The binder covered a mostly helical surface of a Nif11 domain-containing protein from Nocardia, where two helical stretches and the loops beside them offered a mix of hydrophobic, polar and charged side chains. The binder was a nanobody (VHH). All structures and outcomes described here were computational predictions, and none was tested in the laboratory.

Target sequence, possibly a single domain of the protein: MNKMDEILVKIANADDPEVRFELGRQALGWNMDPIVVQKAGQFTDEEMTALIEAAESERREREYGKALREWAEKARREGGYYPKERG

Starting nanobody: QVQLQESGGGLVQAGGSLRLSCAVSGSGIVINTVDWYRQAPGKQRELVASLASNGRTNYADSVKGRFTITRDNAKNTVYLQMNSLKPEDTAVYYCHAEVFFLSNRGDDYNYWGQGTQVTVSS

Residues are numbered sequentially along each chain, without an antibody numbering scheme. Each candidate was made from, and compared with, the best design up to that point, called the reference. The starting nanobody was the first reference.

## Candidate 1: N54V

Binder Asn54, in CDR2, lay against target Arg20 and Gln42 and hydrogen-bonded to the Gln42 backbone. With valine there, the candidate ranked far worse than the reference and could not be placed reliably on the target. Valine's side chain cannot form hydrogen bonds, which probably made it a poor partner for this polar loop.

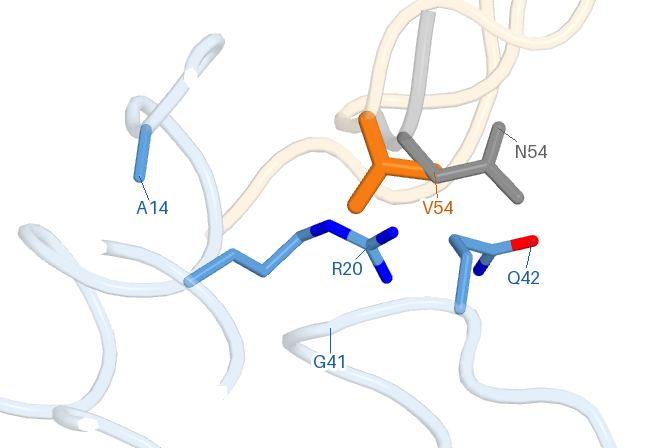
N54V near target Arg20, Gly41 and Gln42, with the old side chain in gray, the new one in orange and target residues in blue. Dashes in these pictures mark polar contacts in a single prediction; the text goes by what most predictions agree on, which may be fewer bonds.

## Candidate 2: V30P + L102V

Binder Val30 (CDR1) rested on target Leu8 and Ala40, while Leu102 (CDR3) met target Asp5 and Leu8. The pair of mutations was expected to reduce affinity sharply, and no dependable binding mode emerged. Proline restricts the backbone and valine has less reach than leucine, so either could have disturbed the hydrophobic cover over Leu8.

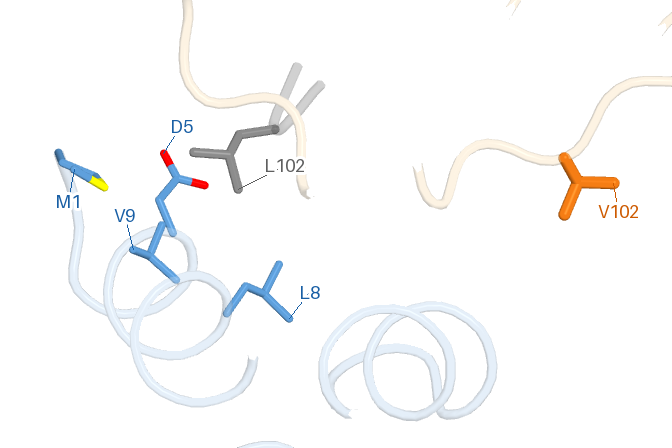
L102V overlaid on the reference pose, with target Met1, Asp5, Leu8 and Val9.

## Candidate 3: V30I + I31L

Both mutations were in CDR1, where Val30 contacted target Leu8 and Ala40 and Ile31 only grazed target Ala12. The candidate scored below the reference, and its position on the target was uncertain. Since both residues stayed hydrophobic, size or branching may have mattered here, although the two effects could not be separated.

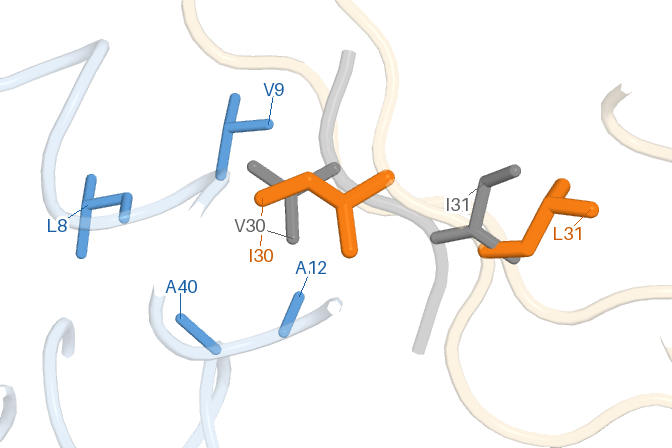
V30I + I31L beside target Leu8, Val9, Ala12 and Ala40.

## Candidate 4: S53Y

Ser53 of binder CDR2 sat against target Ala12 and donated a hydrogen bond to the backbone of target Ala40. The tyrosine version ranked lower, with no trustworthy model of the complex. Tyrosine also has a hydroxyl, but carries it at the far end of a large ring, which probably did not fit where serine had reached the backbone.

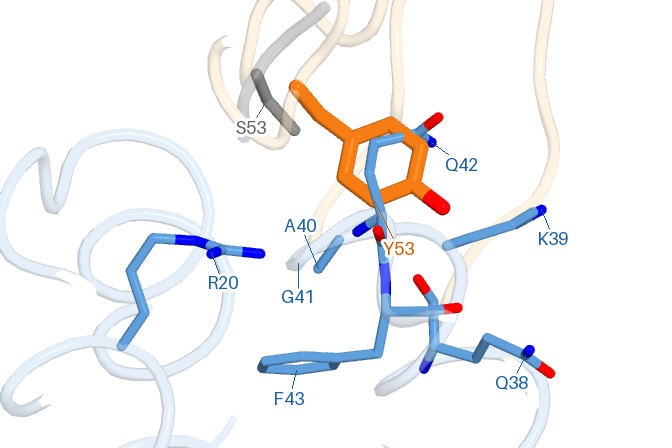
S53Y superimposed on the reference pose, among target Arg20, Lys39, Ala40, Gly41 and Gln42.

## Candidate 5: D107E

Binder Asp107, in CDR3, made only glancing contact with target Lys39. Lengthening it to glutamate left the ranking essentially unchanged. Glu107 was just as marginal to the interface, suggesting that an acid here pointed mostly toward solvent. The mutation was not kept.

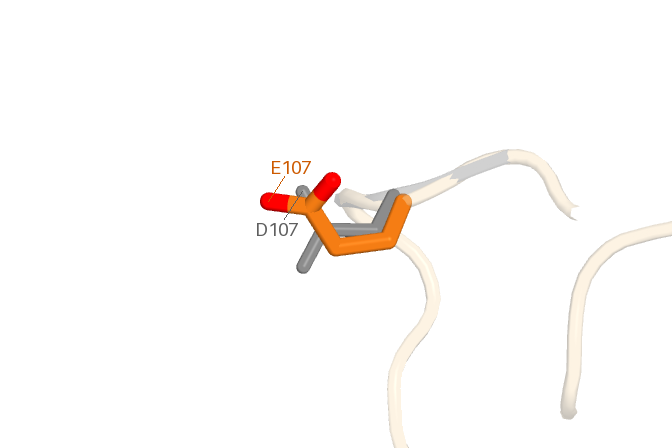
D107E, with no target residue near enough to be drawn.

## Candidate 6: G106K + D107G

These CDR3 neighbors, Gly106 and Asp107, each brushed target Lys39. The candidate scored about level with the reference. Lys106 formed a salt bridge with target Asp33, and both new residues hydrogen-bonded through their backbones to Lys39, while binder Val30 lost contact with target Ala40. The exposed polar contacts may have gained little over contact with water, or been offset by other changes. Neither mutation was carried forward.

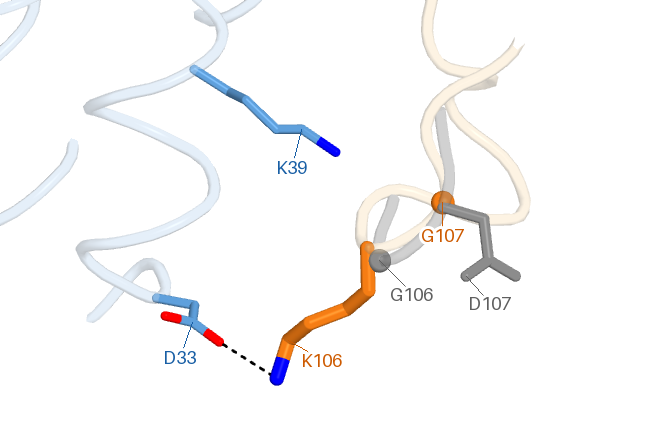
G106K + D107G with target Asp33 and Lys39.

## Candidate 7: S53L + F100Y

Binder Ser53 touched target Ala12 and bonded to the Ala40 backbone, and Phe100 in CDR3 lay across target Val36, Lys39 and Ala40. This combination ranked far lower, and its docking was unresolved. Leucine removed the serine hydroxyl and added bulk, consistent with the crowding inferred for Tyr53. The added hydroxyl of Tyr100 might also have been unwelcome on a largely nonpolar patch.

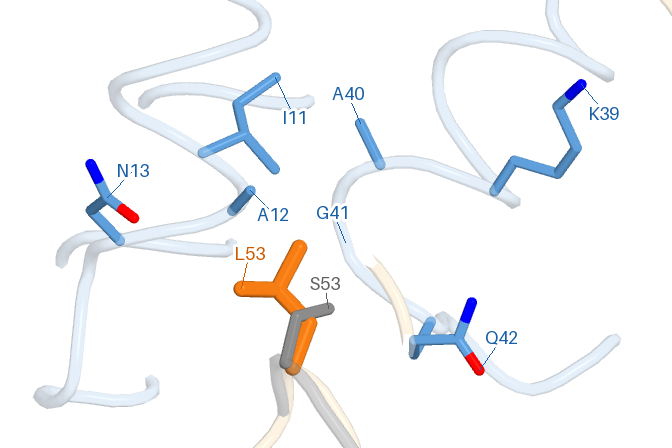
S53L laid over the reference pose, near target Ile11, Ala12, Ala40 and Gln42.

## Candidate 8: G106Y

Binder Gly106 had no side chain to offer and merely skimmed target Lys39. Tyrosine in its place was expected to enhance affinity. Tyr106 hydrogen-bonded to target Asp33 and settled against Asp33, Ile35 and Val36. Elsewhere, binder Val30 exchanged target Ala40 for Val9, and Phe100 lost contact with target Val36.

Lys106 had also reached Asp33, without a net gain in its candidate, so the benefit plausibly came from combining a polar bond with a ring that covered nonpolar surface. This candidate became the reference.

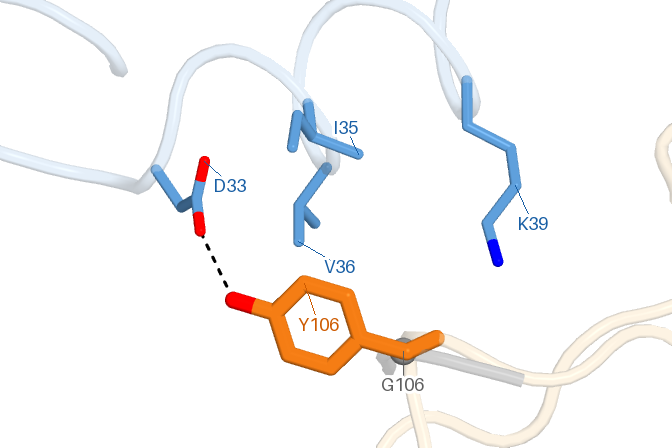
G106Y alongside target Asp33, Ile35, Val36 and Lys39.

## Candidate 9: N32Y + R105K

Binder Asn32 (CDR1) lay at the fringe of target Lys39 and Gln42. Arg105 (CDR3) formed a salt bridge with target Asp5, leaned on Leu8 and Val36, and bonded through its backbone to Lys39. The double mutant scored above the reference.

Tyr32 now rested against Lys39 and Gln42, and Lys105 preserved the arginine's interactions. Binder Val30 regained target Ala40, and Phe100 regained Val36. An aromatic ring can cover the aliphatic parts of long polar side chains, making Tyr32 a plausible source of the gain, though it was not tested alone. Both mutations entered the reference.

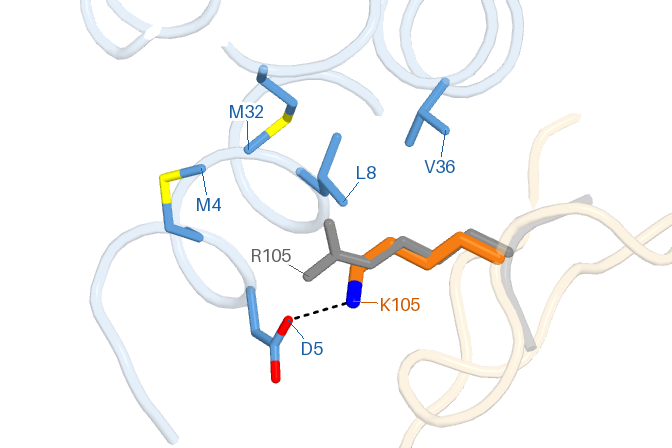
R105K next to target Asp5, Leu8 and Val36.

## Candidate 10: F100K + L102Y

In the reference, binder Phe100 covered target Leu8, Val36, Lys39 and Ala40, and Leu102 contacted target Met1, Asp5 and Leu8. A large drop in affinity was predicted, and the model gave no convincing placement. Lys100 would have brought a positive charge onto hydrophobic surface next to Lys39, while Tyr102 may have been too bulky for the first helix.

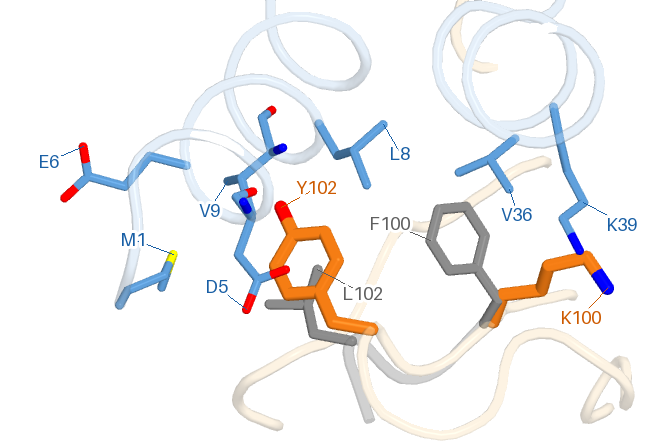
F100K + L102Y overlaid on the reference pose, with target Asp5, Leu8, Val36 and Lys39.

## Candidate 11: V30P + D108F

Binder Val30 nestled against target Leu8, Val9 and Ala40, and Asp108 in CDR3 formed a salt bridge with target Lys39. The candidate ranked much worse, without a well-defined complex. Phenylalanine could not replace the charge pairing, and proline may have distorted CDR1. Pro30 had also appeared in candidate 2, again with a second mutation, so its own cost remained unknown.

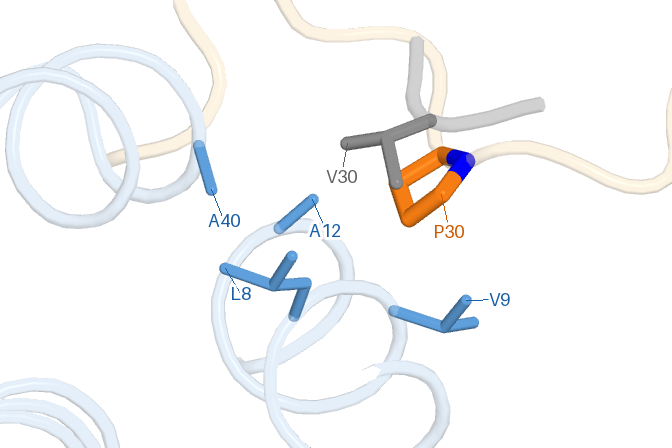
V30P superimposed on the reference pose, facing target Leu8, Val9, Ala12 and Ala40.

## Candidate 12: K105R + Y106H

Binder Lys105 paired with target Asp5, lay along Leu8 and Val36, and made a backbone hydrogen bond to Lys39. Tyr106 bonded to target Asp33 and contacted both it and Val36. The candidate ranked on a par with the reference.

Arg105 reproduced the lysine's contacts, and His106 kept the Asp33 hydrogen bond and the Val36 contact, though it no longer lay against Asp33. Either long basic residue thus seemed to serve at 105, and either polar ring at 106. The reference retained Lys105 and Tyr106.

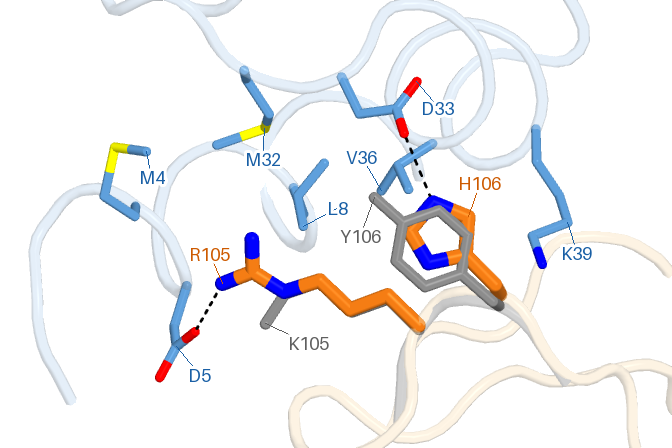
K105R + Y106H with target Asp5, Leu8, Asp33, Val36 and Lys39.

## Candidate 13: N54V + F100V

Binder Asn54 bonded through its backbone to target Arg20 and through its side chain to the Gln42 backbone. Phe100 spanned target Leu8, Val36, Lys39 and Ala40. With valine at both positions, the design scored far below the reference and had no reliable pose. N54V alone had been very costly in candidate 1, so any further harm from shrinking Phe100 could not be judged.

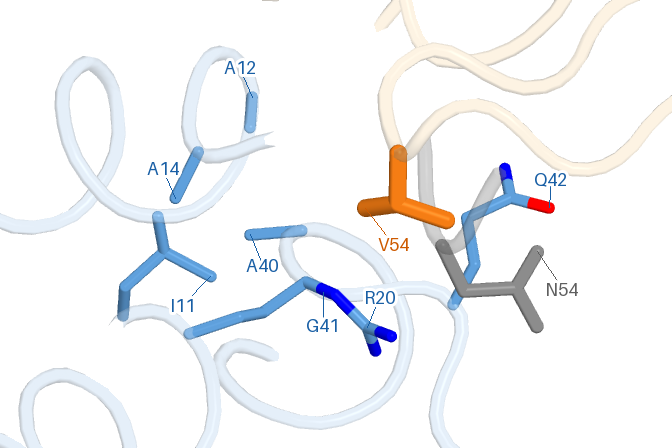
N54V in the vicinity of target Arg20, Ala40, Gly41 and Gln42.

## Candidate 14: F100E + K105V

Binder Phe100 and Lys105 shared target Leu8, Val36 and Lys39, with Phe100 also reaching Ala40 and Lys105 pairing with Asp5. These mutations were expected to reduce affinity greatly, and the binding orientation became uncertain. Glutamate might have paired with Lys39, but would have placed a charge over nonpolar residues. Valine lacked both the length and the charge to engage Asp5. Either change could explain the loss.

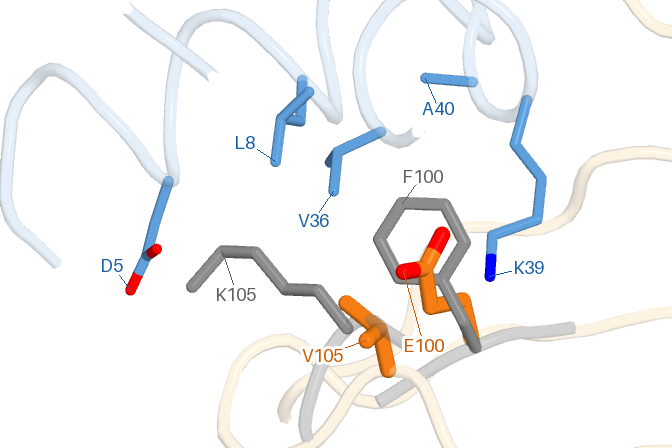
F100E + K105V laid over the reference pose, with target Asp5, Leu8, Val36, Lys39 and Ala40.

## Candidate 15: A52S + E98K

Binder Ala52 (CDR2) touched target Gln42, whereas Glu98 (CDR3) had no persistent contact with the target. The candidate ranked higher and became the reference. Ser52 still met Gln42, Lys98 also stayed clear of the target, and binder Asn54 gained a backbone-to-backbone hydrogen bond with target Gly41. A subtle adjustment of CDR2 or the change in charge may have helped, but the contacts did not show which mutation was responsible.

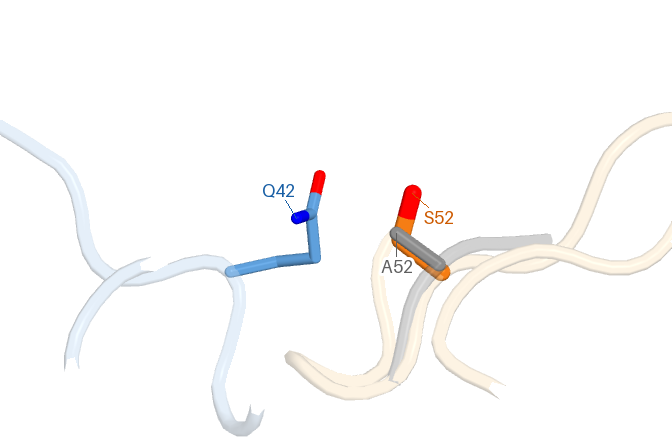
A52S beside target Gln42.

## Candidate 16: S53Y + D108V

Binder Ser53 contacted target Ala12, bonded to the Ala40 backbone and used its own backbone to bond to Arg20. Asp108 held the salt bridge with target Lys39. The candidate ranked far worse, and no credible arrangement of the complex was found. Tyr53 had already been unfavorable alone, and losing the charge pair probably added to the damage.

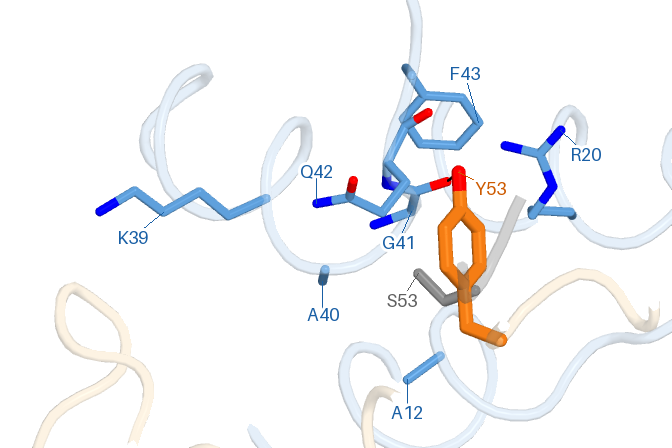
S53Y surrounded by target Ala12, Arg20, Ala40, Gly41 and Gln42.

## The best design

Candidate 15 was the best overall, carrying N32Y + A52S + E98K + R105K + G106Y. It ranked far better than the starting nanobody, and its interface was predicted with confidence.

Final sequence: QVQLQESGGGLVQAGGSLRLSCAVSGSGIVIYTVDWYRQAPGKQRELVASLSSNGRTNYADSVKGRFTITRDNAKNTVYLQMNSLKPEDTAVYYCHAKVFFLSNKYDDYNYWGQGTQVTVSS

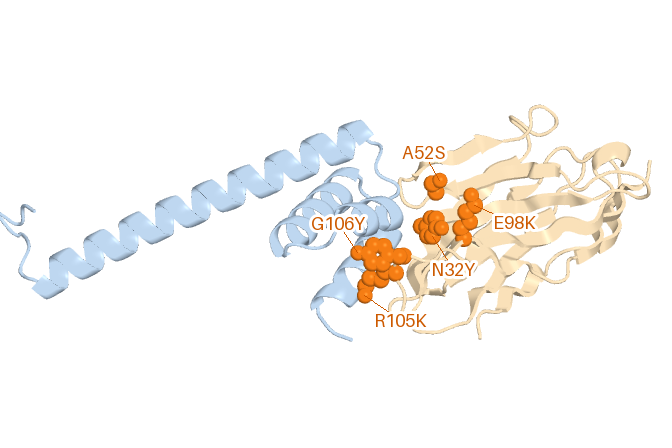
The whole final complex, with the target in pale blue, the binder in pale orange and side chains that differ from the start as orange spheres.

## What the predictions favored

On the nonpolar surface around target Leu8, Val9, Val36 and Ala40, the predictions favored binder Val30, Phe100 and Leu102. Every candidate that altered one of these ranked lower, even with conservative replacements, although each carried a second mutation.

Around target Ala12, Arg20 and Ala40 to Gln42, they favored small polar CDR2 residues able to bond to backbone. Ser53 and Asn54 had the clearest support, since single mutations at each were unfavorable. Binder framework residues also took part, though neither was varied: Arg71 paired with target Asp15 and bonded to the Ala12 and Ala14 backbones, and Asn73 bonded to the Asn13 backbone.

At the charged borders, the preferred designs had lysine or arginine at binder 105 for target Asp5, and aspartate at 108 for target Lys39. Polar rings suited the edges: tyrosine or histidine at 106 against target Asp33 and Val36, and, less certainly, tyrosine at 32 against target Lys39 and Gln42. Position 107 appeared tolerant, and Ser52 and Lys98 were supported only as a pair.

The predictions argued against bulk at binder 53 and loss of the hydrogen-bonding side chain at 54. On the evidence of paired mutations alone, they also disfavored proline at 30, charge at 100, and hydrophobic replacements for the salt-bridging residues at 105 and 108.